A binder for this site on an anti-sigma factor antagonist from Alphaproteobacteria faces a mixed chemical problem. The helices present leucine, isoleucine and methionine among long, positively charged side chains, while nearby loops offer small polar groups and charges of both signs. An antibody Fv must cover the nonpolar surface without leaving polar groups unpaired. Nothing here is measured: structures and binding effects alike are computational predictions.

Target sequence: MNIAEKTESGVKILMLSGRIDGQTAGELEAATSGLFDREDKLVLDLSGVAFVSSAGLRVILIGAKKMTARKAAYGLCGVRPEVMDVFKMSGFNKILTFYDDLGTALGVLGG

Starting Fv: VH: EVQLVESGGGLVQPGGSLRLSCAASGFTISSFDMTWVRQAPGKGLEWVSVIDLEGSIYYADSVKGRFTISRHNSKNTLFLQMNSLRAEDTAVYYCARAPIGNVMDVWGQGTTVTVSS VL: DIQMTQSPSSLSASVGDRVTITCRASQSVDDFLNWYQQKPGKAPKLLIFATIFHQTGAPSRFSGSGSGTDFTLTISSLQPEDFATYYCQQDKNPDSVTFGQGTKLEIK

A model of the two together, with the target as the first chain:
């Protein structure tokens, strides 16, 4: 998978592409663990993500626990319909914040 | 309604074999990790095996080489083939759905396996 | 394997009591700790996953806390339907899953 990083309007953004599966979830964990500990505003952009396994979901979920504990803002944007169905079937739509796209997320979080 | 129903339990002699089935309804088993967990009479829960949605398979050390987990997507059914059964395999066997790692959000009612002479 | 030790093994409590059950891992499981409730003759039922998140339908009186090796399940005000056995379970790695030995909660 490919992970690109930028900061815009005071929001840290990870732009993800490819598959978040059993072989790549560790890459996502490595890229995010420090960010979950220090960032006040973090968005995961899933617009390039075609597939999320259970291993990938747990990395994303742990981010919610850590960011909430620090009262930091955390959300996902650009989630494709087939991937959104996985989040909904797992009940995670009640735990995670979703934005339609990056622009919307930045409008809410960046000011 | 999401539901799991186990079947195939029974009485078997040590060294024997048994195949458990777990029929799923209300969801597609190929979209989730699927697990088996067992509980010996009066004892706690023991994880047995998982097959993830990508097809990777893991077993508890206590059953490796003797048990085989599989799924048949066209039948929406999970299986556990149990060979070389021992008295310590006596338990209620549950199948469960795992949407995140081995977090088991939906369980079947269980099927009882008794290994006895 | 990562061993999970629950304390206490059993306890008696009255309706309305605040109840605390602990779970200790032999090594860090990070936040990968789940709690289940099991009533006699029934399958386990997921209450809490990833330490703090409620499963759909889990009563709000149940709360989870902890990280690493030490975890707690709290019932803020015990109800008659809460008398059951509770299990913690770690799932840090896909090839290793272990449950605590269980905590039986009985009516006093």

Numbering runs sequentially along each chain. Antibody residues are marked heavy or light, and unmarked residues belong to the target. Each step edits the incumbent, the best design so far.

## Step 1: heavy 101, light 52

The heavy G101S + light I52F variant is likely to bind far less avidly than the starting design. In CDR-H3, serine only grazes S54 and R58, as glycine does. In CDR-L2, phenylalanine takes over isoleucine's packing on K65. Heavy I100 loses contact with L57, but these small shifts hardly explain so large a drop.

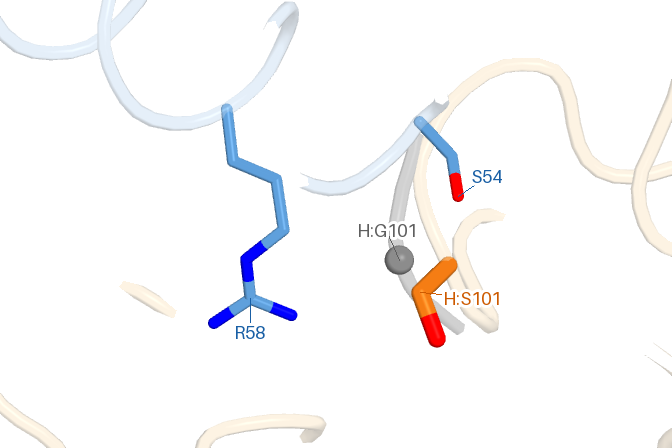
Heavy G101S beside S54 and R58, with the old side chain gray, the new one orange and target residues blue. Dashes in these pictures mark polar contacts in a single prediction; only those that persist from model to model count as bonds in the text.

## Step 2: heavy 101, light 32 and 91

After heavy G101S + light F32Y + light D91T, predicted affinity is higher, and all three edits are carried forward. The CDR-L1 tyrosine preserves the ring's packing on R58 and I62 and adds a hydrogen bond to E29. Light 91, in CDR-L3, keeps its backbone bond to R58, and the light G66 backbone gains one to K65. Heavy S101 still touches only lightly and heavy I100 again loses L57, which casts suspicion on light I52F in step 1.

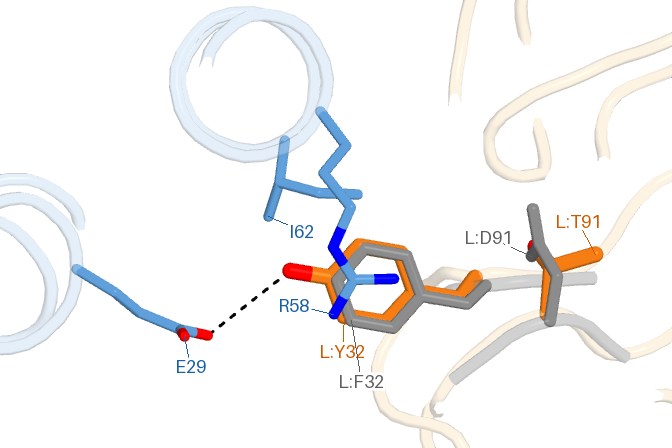
Light F32Y + light D91T with E29, R58 and I62.

## Step 3: heavy 99, light 32 and 91

If heavy P99V + light Y32F + light T91N is made, binding is likely to be much poorer. Valine packs on S90 as proline does, and asparagine retains the backbone bond to R58. However, phenylalanine has no hydroxyl for E29, and the light G66 bond to K65 disappears. Losing proline's rigidity may also unsettle CDR-H3.

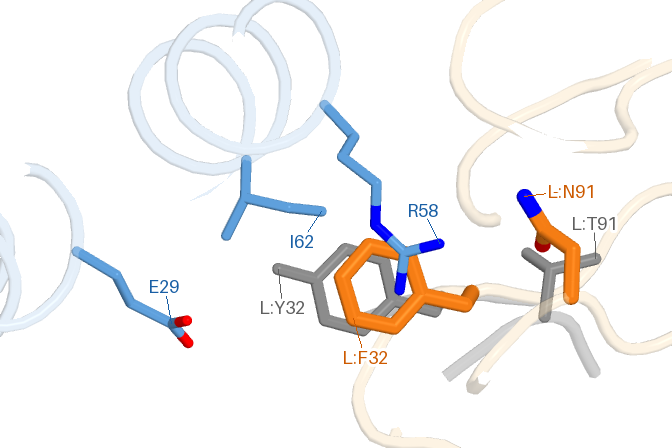
Light Y32F + light T91N with E29, R58 and I62.

## Step 4: heavy 103, light 94

In terms of predicted binding, heavy V103I + light P94V is an improvement, and it becomes the incumbent. Neither original residue has a steady contact. Now the CDR-H3 isoleucine just reaches L61, the CDR-L3 valine packs on R58, and heavy I100 regains L57. Arginine's long stem offers nonpolar surface, so the pair plausibly helps by filling out the packing.

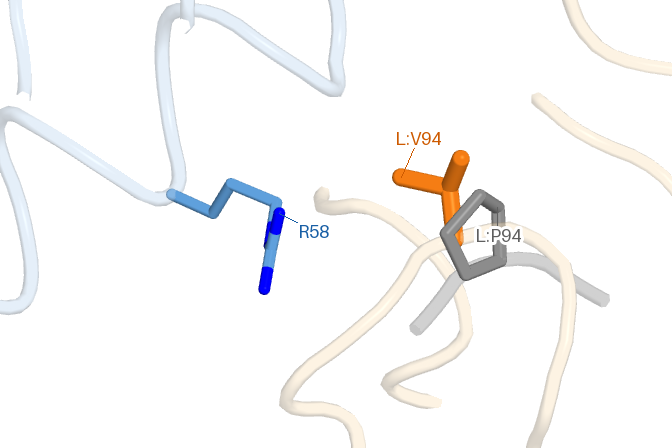
Light P94V beside R58.

## Step 5: heavy 53 and 101, light 52

With heavy L53Y + heavy S101L + light I52S in place, the binder is predicted to underperform the incumbent by a wide margin. The CDR-H2 tyrosine keeps leucine's packing on F51 and S53 and bonds to the V52 backbone. Yet the incumbent's heavy S101 now hydrogen-bonds to S54 and the A55 backbone, which leucine's side chain cannot do. The smaller light S52 keeps K65 but gives up T68. Heavy I100 also loses L61, and light V94 loses R58.

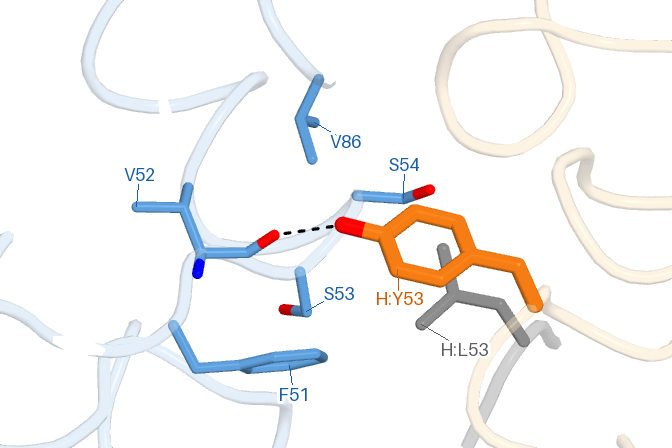
Heavy L53Y with F51, V52, S53 and S54.

## Step 6: heavy 54, light 91

As a variant of the incumbent, heavy E54R + light T91I is expected to be a much weaker binder. The CDR-H2 glutamate forms a salt bridge with R19 and bonds to the G22 backbone, although it lies near the like-charged D21. Arginine reverses the compromise, pairing with D21 while facing R19, and forfeits the G22 bond. Light I91 keeps the backbone bond to R58, so the visible cost lies at heavy 54, though either edit could contribute.

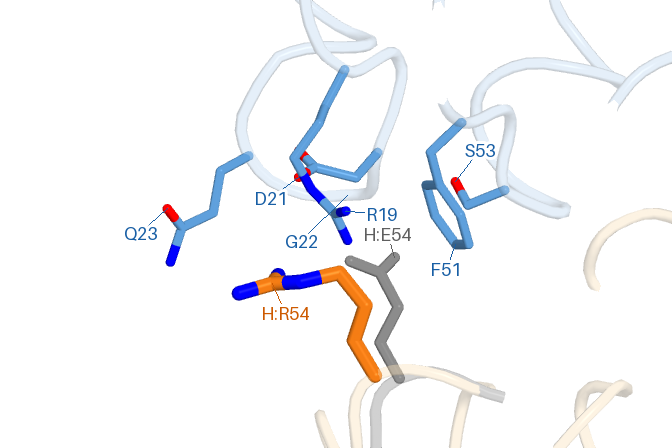
Heavy E54R with R19, D21 and G22.

## Step 7: heavy 33, light 51

The heavy D33N + light T51Y variant is likely to bind far less avidly. In the incumbent, the CDR-H1 aspartate hydrogen-bonds to S54 and the CDR-L2 threonine packs on K65. A neutral amide might weaken the first contact and a large ring might crowd the second, but the variant has no reliable modelled placement in which to check.

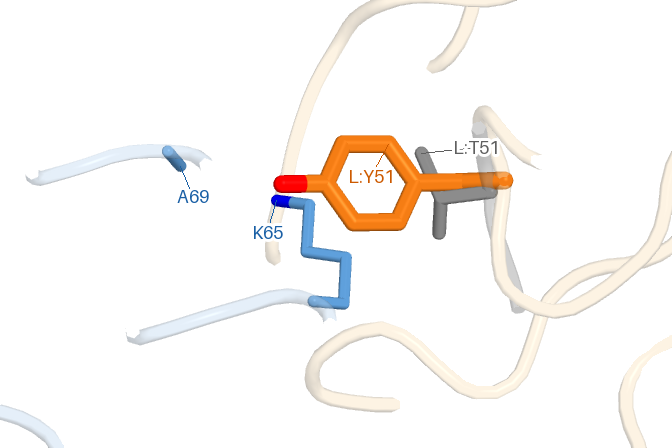
Light T51Y laid onto the incumbent's pose, near K65 and A69.

## Step 8: heavy 53 and 100, light 92

After heavy L53Y + heavy I100Q + light K92Y, predicted affinity is much lower. Heavy Y53 adds bonds to the backbone of V52, S53 and S54. Light Y92 keeps lysine's backbone bond to R58, and light D30 and D31 gain salt bridges with K66. Against this, light Y32 loses E29, and heavy Q100 loses L61 while bringing an amide against L57 and F92. Placing a polar group in this nonpolar patch may cost more than the new bonds repay.

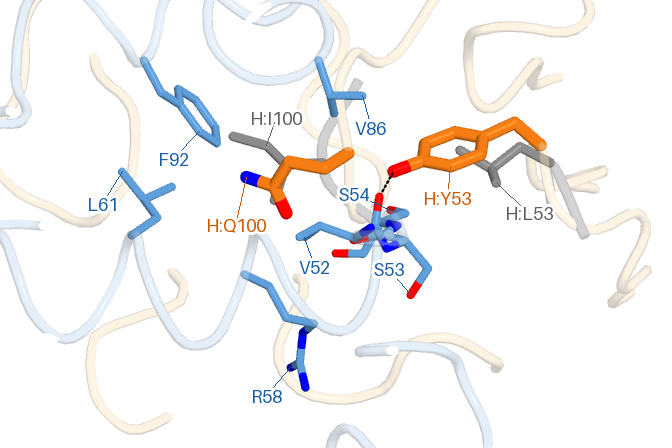
Heavy I100Q + heavy L53Y with V52, S53, S54, R58, L61 and F92.

## Step 9: heavy 53, light 52

If heavy L53S + light I52W is made, binding is likely to be far poorer. Serine scarcely reaches F51, giving up leucine's packing there and on S53. Tryptophan extends isoleucine's contacts with K65 and T68 to A69, but light G66 loses K65 and light V94 loses R58. Its bulk may shift the light chain.

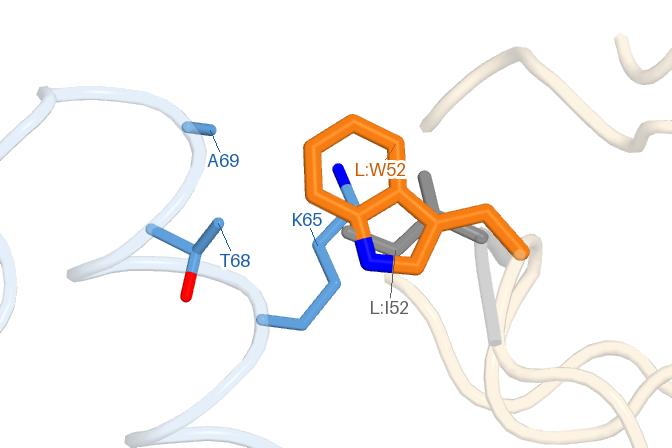
Light I52W with K65, T68 and A69.

## Step 10: heavy 101, light 53

In terms of predicted binding, heavy S101T + light F53Q is a long way behind the incumbent. Threonine holds the bond to S54 but not that to A55. The CDR-L2 phenylalanine spans L61, A64, K65 and I95, whereas glutamine reaches only I95. Light V94 also loses R58. Removing the broad nonpolar ring seems the likeliest cause.

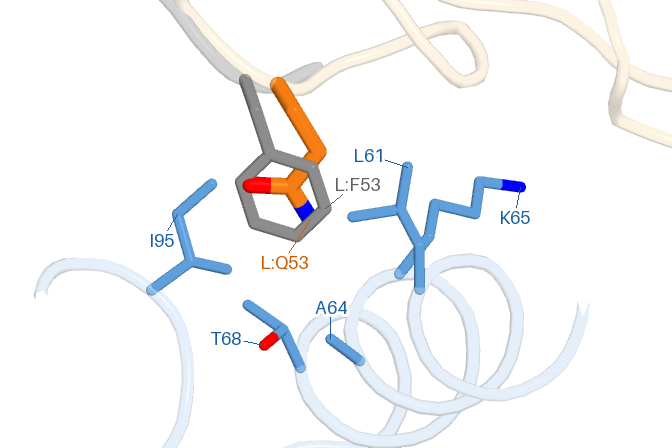
Light F53Q with L61, A64, K65 and I95.

## Step 11: heavy 54 and 101

With heavy E54A + heavy S101T in place, the binder is predicted to underperform the incumbent. Threonine here keeps both of serine's bonds and adds packing on S54 and R58. Alanine makes no steady contact, surrendering glutamate's links to R19, D21 and G22. That loss apparently outweighs any relief from repulsion by D21.

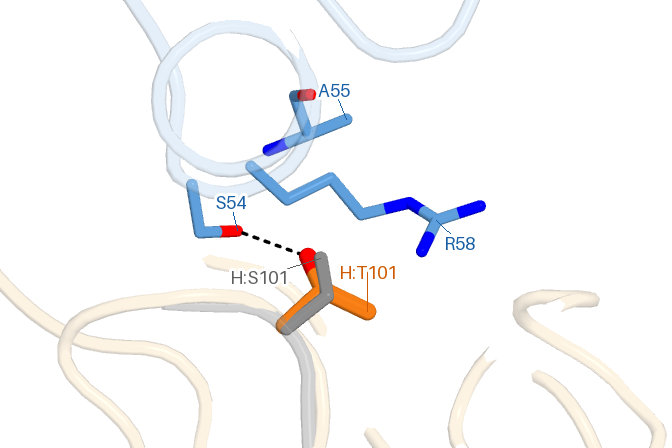
Heavy S101T with S54, A55 and R58.

## Step 12: light 32 and 91

As a variant of the incumbent, light Y32F + light T91D is expected to be a weaker binder. Both edits restore starting residues. Ring packing and the backbone bond to R58 survive, but the E29 bond goes, as does light V94's contact with R58. This supports the value of the tyrosine and threonine as a pair, without separating them.

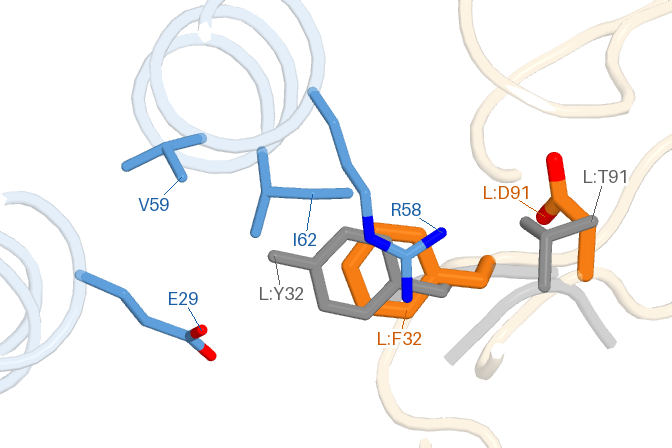
Light Y32F + light T91D with E29, R58 and I62.

## Step 13: heavy 53, light 32 and 49

The heavy L53Y + light Y32R + light F49K variant is likely to bind much less avidly. No trustworthy arrangement emerges, so only the old contacts offer guidance. Heavy L53 packs on F51 and S53, light Y32 on R58 and I62, and the framework residue light F49 on L61 and I95. Replacing both light-chain rings with positive charges probably suits neither the nonpolar patch nor nearby R58.

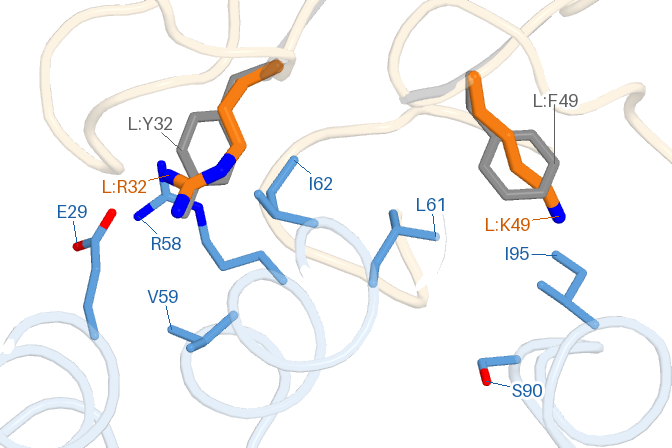
Light Y32R + light F49K laid onto the incumbent's pose, with E29, R58, L61, I62 and I95.

## Step 14: heavy 101, light 92

After heavy S101T + light K92Y, predicted affinity is higher, and both edits are kept. Threonine bonds to the S54 and A55 backbone and packs on R58, adding nonpolar bulk to serine's hydroxyl. Light Y92 retains the backbone bond to R58, while light D31 gains packing on I62. Light D30 and D31 form salt bridges with K66, as in step 8, suggesting that removing lysine eases the approach to this basic helix. Both edits appear earlier in losing combinations, so an edit must be judged with its companions.

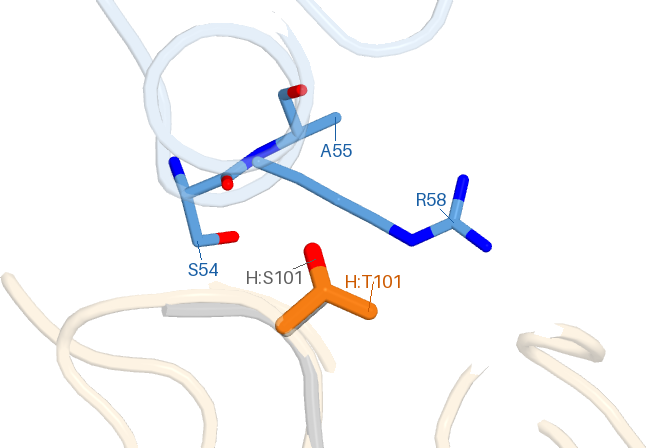
Heavy S101T with S54, A55 and R58.

## Step 15: heavy 97, light 50

If heavy R97L + light A50E is made, binding is likely to be much poorer. The CDR-H3 arginine only brushes M89, and leucine has no steady contact. In CDR-L2, glutamate keeps alanine's packing on L61 and adds packing and a backbone bond at I62, but puts a charge against nonpolar side chains. Heavy T101 loses R58, and light D31 loses K66. Charge burial or a disturbed CDR-H3 could be responsible.

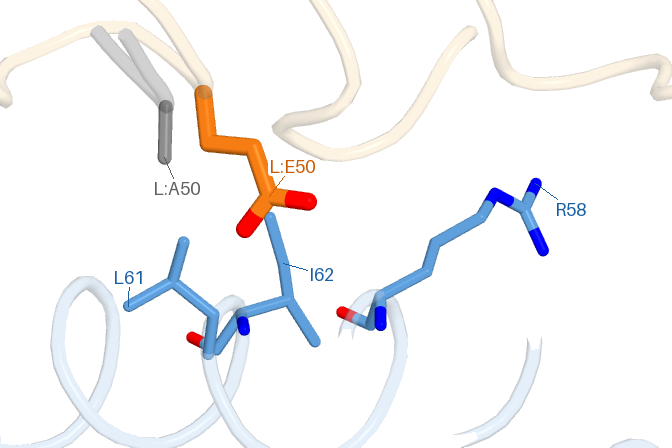
Light A50E with R58, L61 and I62.

## What the target asks of a binder

The best design is that of step 14, predicted with a confident interface to bind far better than the start. It carries heavy G101T + heavy V103I + light F32Y + light D91T + light K92Y + light P94V.

Final Fv: VH: EVQLVESGGGLVQPGGSLRLSCAASGFTISSFDMTWVRQAPGKGLEWVSVIDLEGSIYYADSVKGRFTISRHNSKNTLFLQMNSLRAEDTAVYYCARAPITNIMDVWGQGTTVTVSS VL: DIQMTQSPSSLSASVGDRVTITCRASQSVDDYLNWYQQKPGKAPKLLIFATIFHQTGAPSRFSGSGSGTDFTLTISSLQPEDFATYYCQQTYNVDSVTFGQGTKLEIK

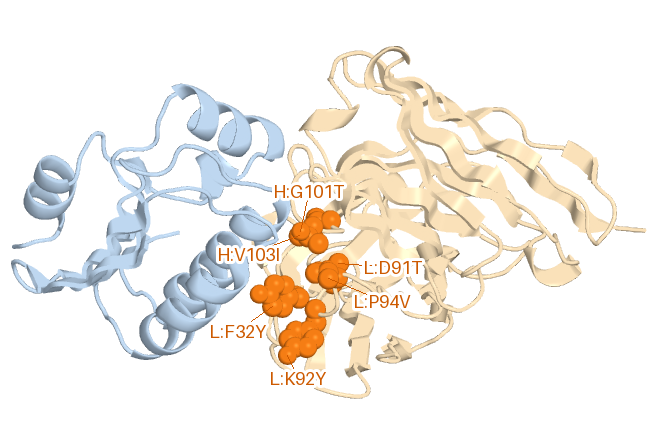
The final complex, with the target pale blue, the binder pale orange and side chains that differ from the start as orange spheres.

The predictions favor nonpolar cover for the helical patch around L61, supplied by heavy I100, light F49, light F53 and a small light A50. R58 takes packing from heavy T101, light Y32 and light V94, plus backbone bonds from light T91 and Y92. Tyrosine with threonine is preferred at light 32 and 91, although the E29 bond does not persist in the final model.

Around this core, the models favor a small hydroxyl-bearing residue at heavy 101 for S54 and A55, aspartate at heavy 33 for S54, and glutamate at heavy 54 for the G22 backbone. Acidic light D30 and D31 complement the K65 and K66 pair. Medium-sized aliphatic residues fit at heavy 53 and light 52, where every variant with a larger or smaller side chain fares worse.

These preferences come from combined edits, so they are inferences. They argue against polar or charged groups in the nonpolar patch, added positive charge near R19 or R58, and trading established packing for extra hydrogen bonds.